# Designing a minibinder for a Pedobacter DUF3892 domain-containing protein

The target is a DUF3892 domain-containing protein from Pedobacter.

Target sequence: MAFEVQIMCVNKTTKPDPHKRISSIGGEHKGKKWHISVETAIRGIEAGHWEFYTLVNDQKRYVEIAVSTQGNKYLATSDSADTLDLIGLENCTVHD

Starting binder sequence: MTRKERREIFSRMRALEGYDEFKSMITLLFQHYFEENGLKFEESYGGFTMDTYIKILKSLPEEQADELLSIVKDEADLFEEILRERRRRLQ

Predicted structure:
Amino acid sequence: MAFEVQIMCVNKTTKPDPHKRISSIGGEHKGKKWHISVETAIRGIEAGHWEFYTLVNDQKRYVEIAVSTQGNKYLATSDSADTLDLIGLENCTVHD
Amino acid sequence: MTRKERREIFSRMRALEGYDEFKSMITLLFQHYFEENGLKFEESYGGFTMDTYIKILKSLPEEQADELLSIVKDEADLFEEILRERRRRLQ
């Protein structure tokens, strides 16, 4: 059972590789905050449990799983193979 | 689904209560299921706990409860596997 969830925030790492820059994603859906790791998000997308999108400047973009040249999975928007929409989101609250 | 199978899933949900990540997974799942089925999710009890979700599951008609429990089982299976992989990487 897949459904669409808006990513409204991310937490970031200090790693120089932009494909490893985002550690977790979060947001608020129907008045409830949520926050999961990128690993969990990817595994759930692959299992068909959910689908994510960003809404930046009124532009809805679906989130896809991309694979780096080193074979690491990461989240990217459908319009490009990079993480620009995601990196530009505000930080999530660490104490969720 | 058997009564034993239901109790086992409830036990697993309670065991995972300490993981904020799992609570997020279950919150999203229940919100989606209620939206898809035209059900209203009452907020009168405050925050989401596994006991609250178990109460909700027990209040649903058996067919809907079993459908949602099957999905909860899949989410628990997924998260438990992630936890096992994380533990192996820390060894």

All structures and binding effects here are computational predictions, and none has been measured.

## Helices 4 and 2 across the target surface

The first variant, E81M in the binder's helix 4, comes out far behind the starting design in the prediction. E81 only grazes target R43, yet with methionine the model cannot place the binder reliably. Losing a negative charge near the arginine may matter, though so light a contact hardly explains the size of the effect.

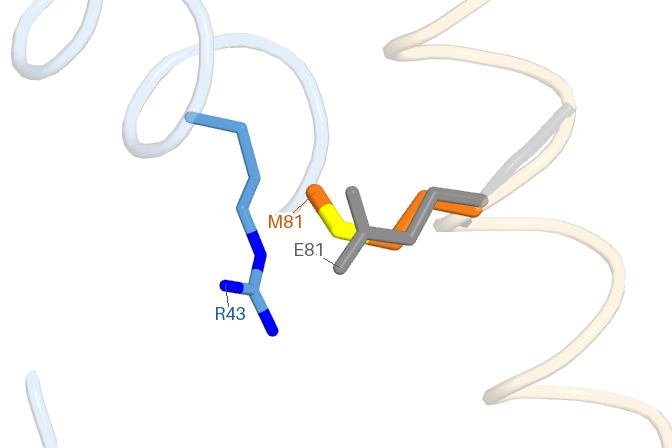
E81M beside target R43, with the old side chain in gray, the new one in orange and target residues in blue. Here and below, any dashes link polar atoms that lie close in one sampled model; the description keeps to bonds found in a majority of the models.

S24L, in helix 2, sends computed binding sharply down. The serine rests against target W34 and hydrogen-bonds to the backbone of target H35. Leucine is larger and has no hydroxyl, so it probably crowds the strand while giving up that bond. No dependable binding arrangement emerges.

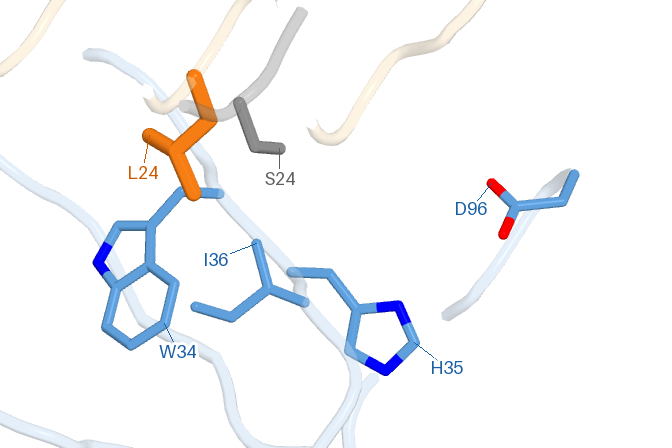
S24L with target W34, H35, I36 and D96.

Farther along helix 2, H32P is strongly disfavored by the calculation. The histidine lies against target F3, whereas the proline variant has no trustworthy placement. Proline lacks the amide hydrogen that helical bonding needs, so it may distort the helix as well as remove the ring contact.

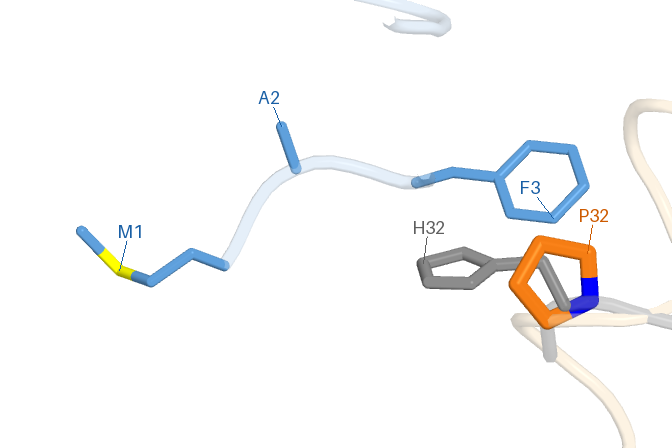
H32P near target M1, A2 and F3.

## The middle of helix 2 and the nearby loop

L28I comes out ahead in the prediction and becomes the current lead. The leucine touches target F3, V5, H29 and W34, and isoleucine keeps only W34. Meanwhile binder L29 reaches target F3 and binder E35 hydrogen-bonds to target H29, although binder E21 loses its packing against target I36 and T40. Isoleucine branches closer to the backbone, which may let the helix settle differently. A residue can touch less of the target and still improve the predicted fit.

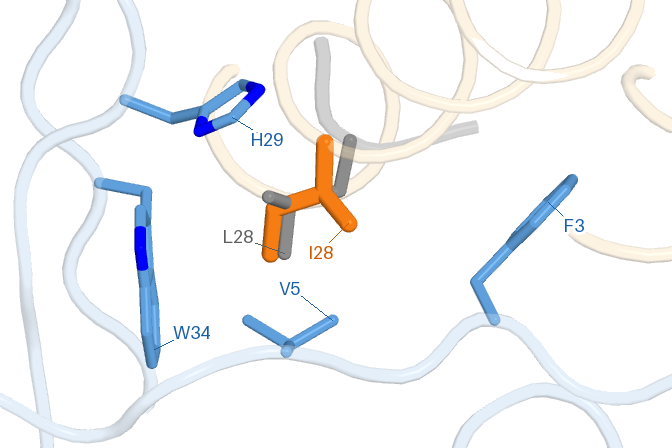
L28I among target F3, V5, H29 and W34.

With G46N, in a binder loop, computed binding goes down. Glycine and asparagine both merely brush target K32, and binder E21 regains contact with target I36, so the contacts do not explain the loss. The loop may need glycine's backbone freedom.

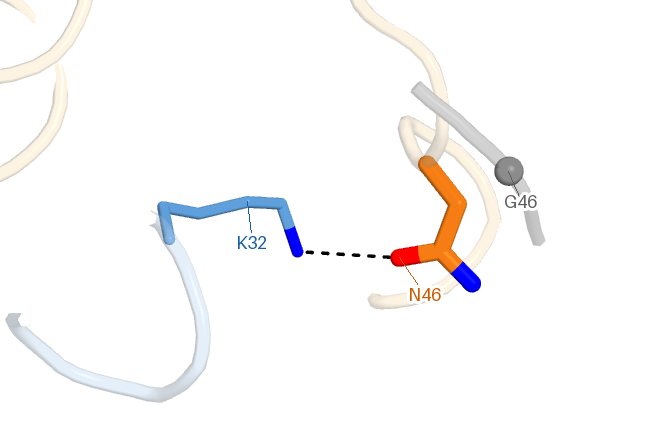
G46N next to target K32.

Q31T, in helix 2, is expected to enhance affinity greatly, and it joins L28I in the current lead. Glutamine touches target H29 and K32 and hydrogen-bonds to the H29 backbone. Threonine gives up that bond and sits against target K30 and K32. New contacts form between binder I28 and target W50, binder H32 and target V5, and binder E35 and target K30, while binder L78 leaves target H49. The shorter side chain plausibly lets the helix nestle closer, outweighing the lost bond.

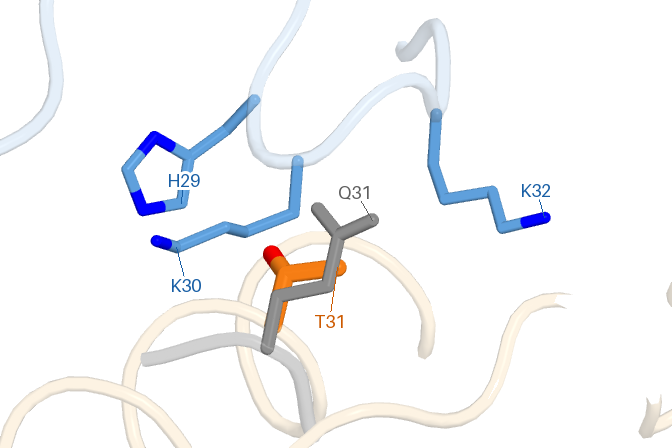
Q31T with target H29, K30 and K32.

## Along the face of helix 2

E21M makes the binder much less likely to bind, by the model. The glutamate hydrogen-bonds to the side chains of target S37 and T40 and to the S37 backbone. Methionine has a similar reach but cannot reproduce these bonds, and the predicted placement becomes unreliable. The carboxylate appears to be an anchor.

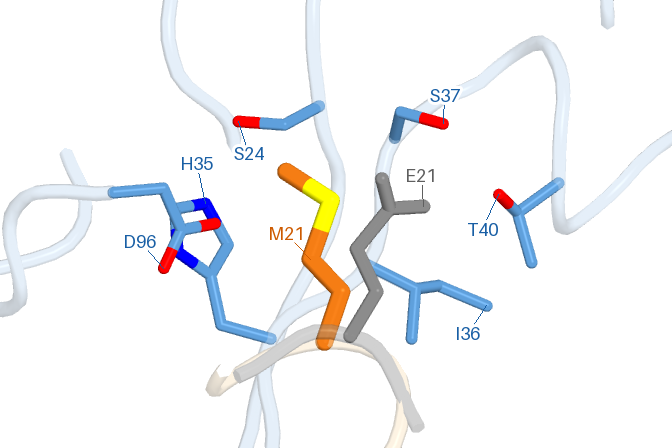
E21M near target H35, I36, S37 and T40.

S24W falls far behind the current lead in the prediction. Here the serine fits against target W34 and H35 and retains its bond to the H35 backbone. Tryptophan, like leucine, leaves the model without a convincing complex. Both results suggest a tight space suited to a small hydrogen-bonding residue.

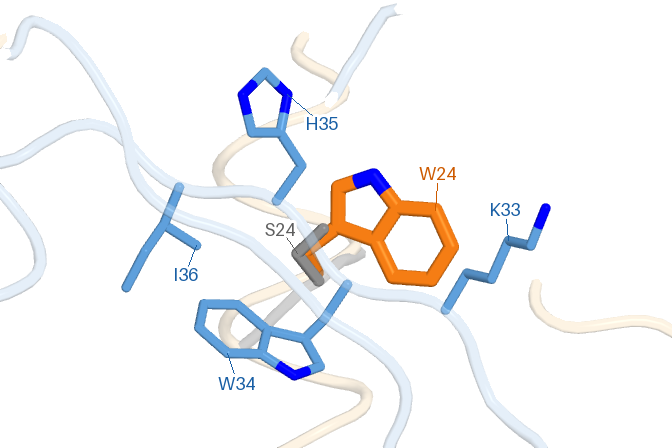
S24W against target K33, W34, H35 and I36.

For Y33D, computed binding drops steeply. The tyrosine contacts target F3, while aspartate forms a salt bridge with target K32 in a different binding orientation. That bridge therefore belongs to a rearranged complex. Replacing a large aromatic ring with a short acid probably removes support for the original arrangement.

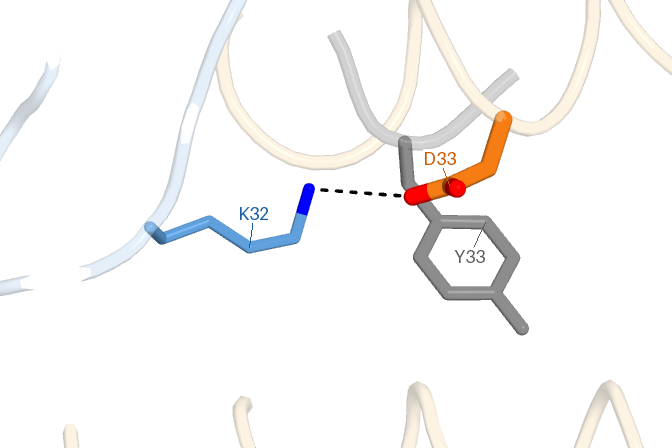
Y33D and target K32, with the old binder laid onto the new pose.

M25K is heavily disfavored by the calculation. Lysine touches target T40 and W50 just as methionine does. Elsewhere, binder E75 gains a hydrogen bond to target H49 and binder T31 loses contact with target K32. The likely cost is chemical: lysine brings a charge that prefers water into a partly nonpolar site.

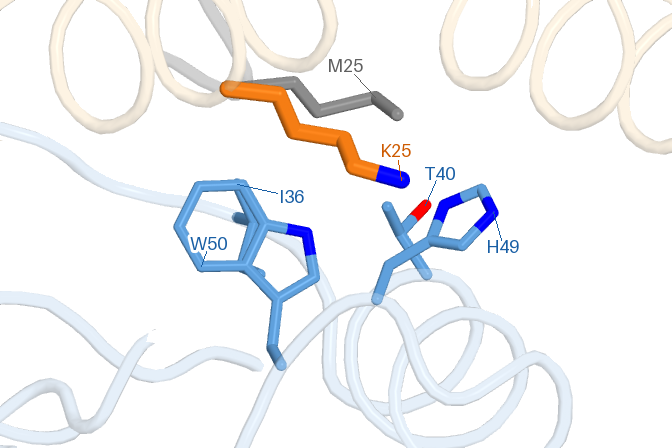
M25K among target I36, T40, H49 and W50.

## Helix 4 and the target helix

I82Q is expected to reduce affinity substantially. Isoleucine lies against target T40 and R43. Glutamine keeps these contacts, reaches target E39 and hydrogen-bonds to T40, while binder E75 engages target H49 and W50. However, target R43 loses both its contact with binder L78 and its salt bridge with binder E81. The new polar contacts seem a poor exchange for hydrophobic packing that helps organize the area around the arginine.

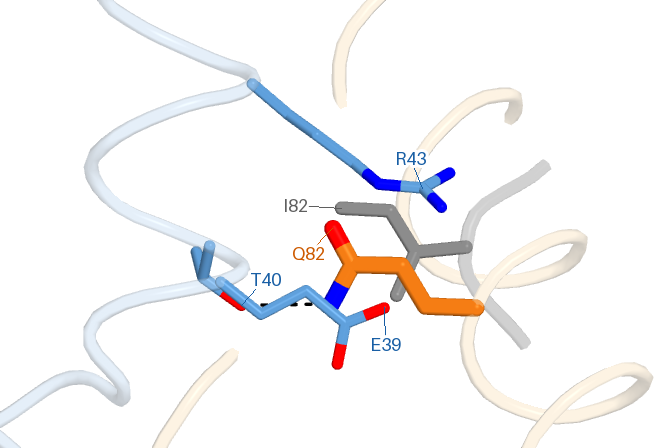
I82Q facing target E39, T40 and R43.

With R86N, the prediction puts the binder well behind the current lead. Arginine hydrogen-bonds to target S37 and forms a salt bridge with target E39, whereas the shorter, neutral asparagine makes no lasting contact. Helix 2 also shifts its contacts: binder S24, M25 and I28 lose target H35, T40 and W50, respectively. Gains at target I36 and H49 evidently do not compensate.

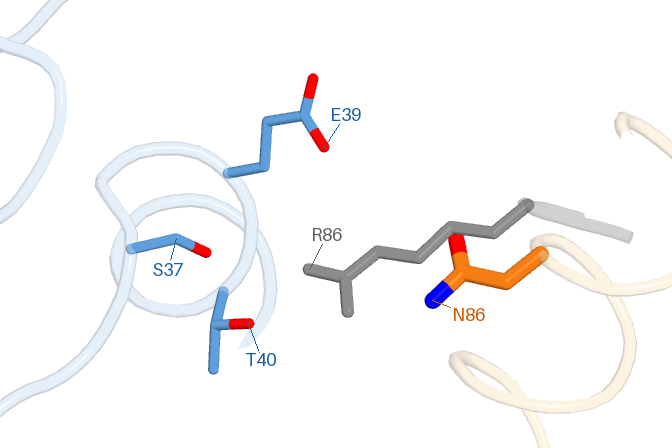
R86N opposite target S37, E39 and T40.

Reversing the charge with R86E also lowers computed binding sharply. Glutamate holds neither target S37 nor E39, and the same surrounding contacts change as with asparagine. Repulsion from E39 is possible, but the neutral replacement suffers too, so the loss of arginine's reach and positive charge is the simpler explanation.

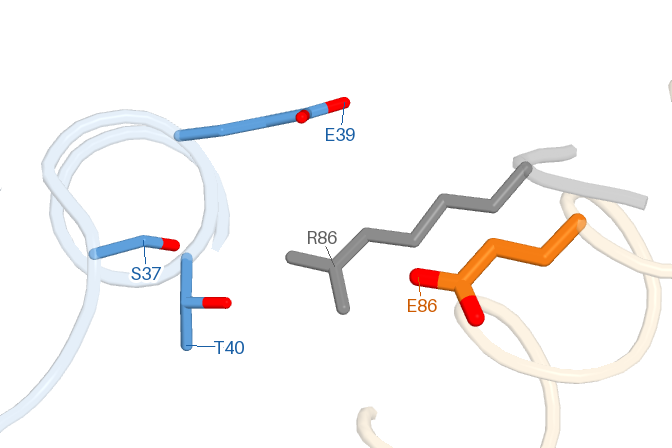
R86E opposite target S37, E39 and T40.

I71L leaves computed binding essentially unchanged, and the current lead stays. Isoleucine has no persistent target contact, and leucine only skims target F3. Binder E75 and L78 gain contacts with target H49, while binder I28 loses target W50. This peripheral position seems to tolerate a conservative swap, and the I28 contact with W50 appears dispensable on its own.

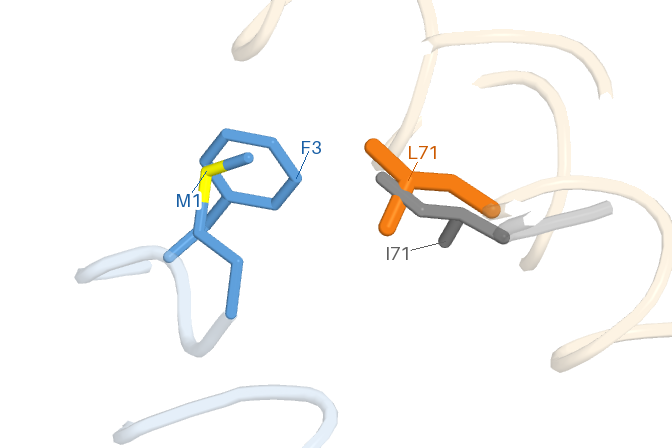
I71L near target M1 and F3.

## Helix 2, the loop and the charged edge

The calculation strongly disfavors E21K. Glutamate accepts hydrogen bonds around target S37 and T40, but lysine's ammonium group can only donate them, and the model finds no reliable docking. Together with the methionine result, this suggests that a long side chain is insufficient without the accepting oxygens.

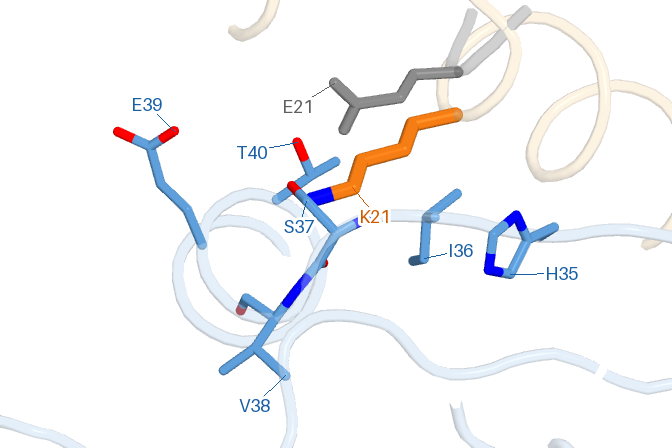
E21K near target S37, E39 and T40, with the variant laid onto the earlier design's pose.

F48G, in the binder loop, is less likely to bind, by the model. Phenylalanine rests against target K32, and glycine has no side chain to take its place. Binder M25 trades target T40 for I36, binder S24 and I28 lose contacts, and binder L78 gains target H49 and W50. The ring probably gives the lysine's long carbon chain a surface to lie on, and it may also brace the loop.

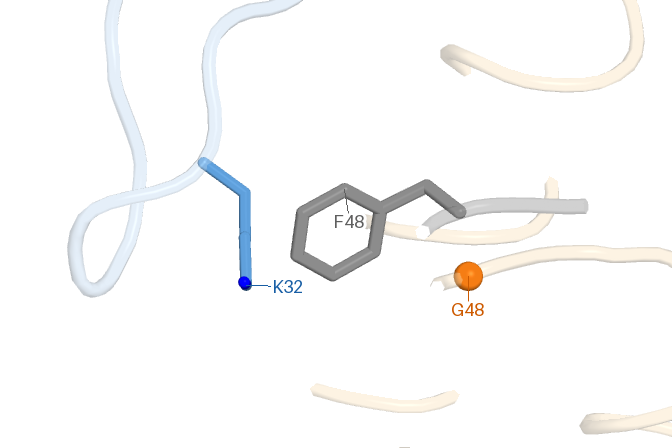
F48G beside target K32.

E81H is expected to reduce affinity by a wide margin. In the current lead, E81 forms a salt bridge with target R43, which histidine scarcely reaches. Binder T27, I28 and T31 also lose contacts with target K32, W50 and K30, respectively, although binder L78 gains target H49. Both replacements tried here remove the negative charge, pointing to a preference for an acid beside R43.

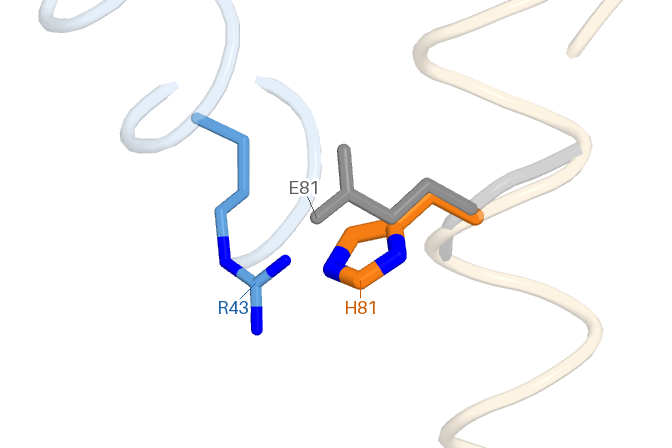
E81H beside target R43.

Y33F comes out behind in the prediction. Removing only the hydroxyl costs this position its contact with target F3. Binder M25 and I28 reach F3 instead, but lose target T40 and W50, respectively. The penalty is smaller than with aspartate, suggesting that the ring does part of the job and the hydroxyl helps position it.

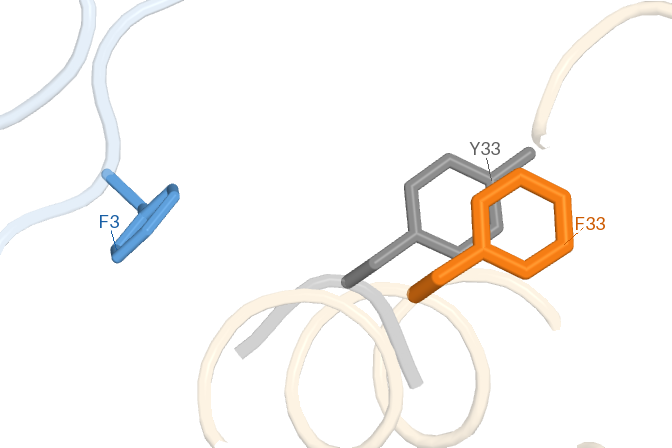
Y33F near target F3.

With I28N, computed binding falls a long way. Isoleucine sits against target W34 and W50, whereas asparagine yields no credible placement. A polar amide is probably costly to bury among these aromatic rings. Leucine and isoleucine both support a modelled complex, so this position appears to need a hydrophobic side chain, with shape refining the fit.

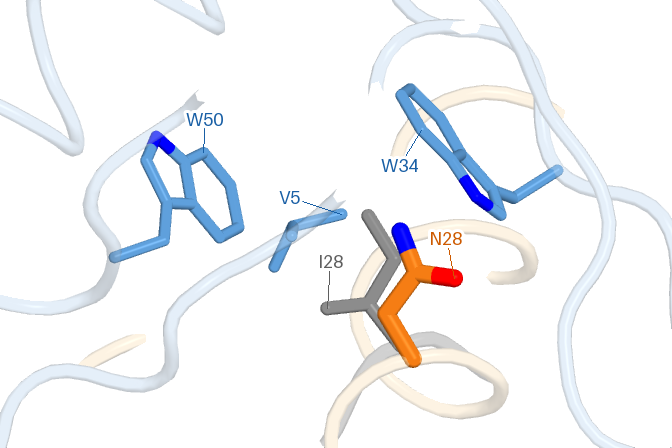
I28N near target V5, W34 and W50, with the variant laid onto the earlier design's pose.

## What the target wants from a binder

The best design overall carries L28I/Q31T. It comes out far ahead of the start in the prediction, with a confidently modelled interface.

Final binder sequence: MTRKERREIFSRMRALEGYDEFKSMITILFTHYFEENGLKFEESYGGFTMDTYIKILKSLPEEQADELLSIVKDEADLFEEILRERRRRLQ

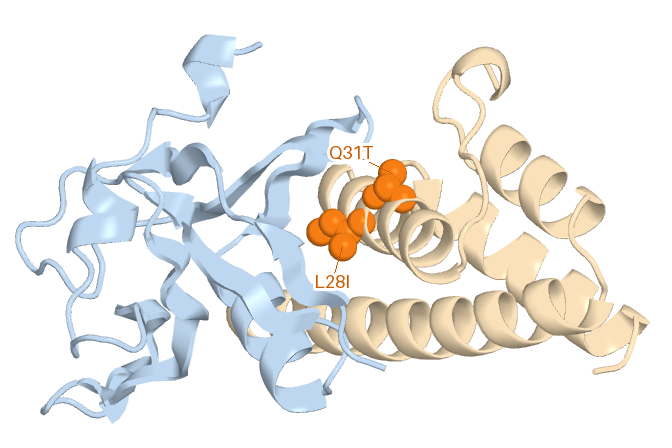
The whole final complex, with the target in pale blue, the binder in pale orange and the side chains that differ from the start as orange spheres.

On binder helix 2, the predictions favor polar anchors beside a hydrophobic center. E21 supplies a carboxylate to target S37 and T40, and the small S24 bonds to the target H35 backbone. M25 and I28 cover the patch around target W34 and W50, and a short threonine at 31 fits by target K30 and K32. Binder H32 and Y33 present rings to target F3, while the loop does best with G46 and F48 retained.

On binder helix 4, they favor hydrophobic I82 against target T40 and R43, flanked by complementary charges: E81 for target R43 and R86 for target E39. Binder E85 and R89 add similar salt bridges, though neither is tested by an edit.

The calculations argue against bulk at binder position 24, proline at 32, charged or polar replacements at 25, 28 and 82, and loss of the charges at 21, 81 and 86. They reward a close overall fit more consistently than an added hydrogen bond or salt bridge.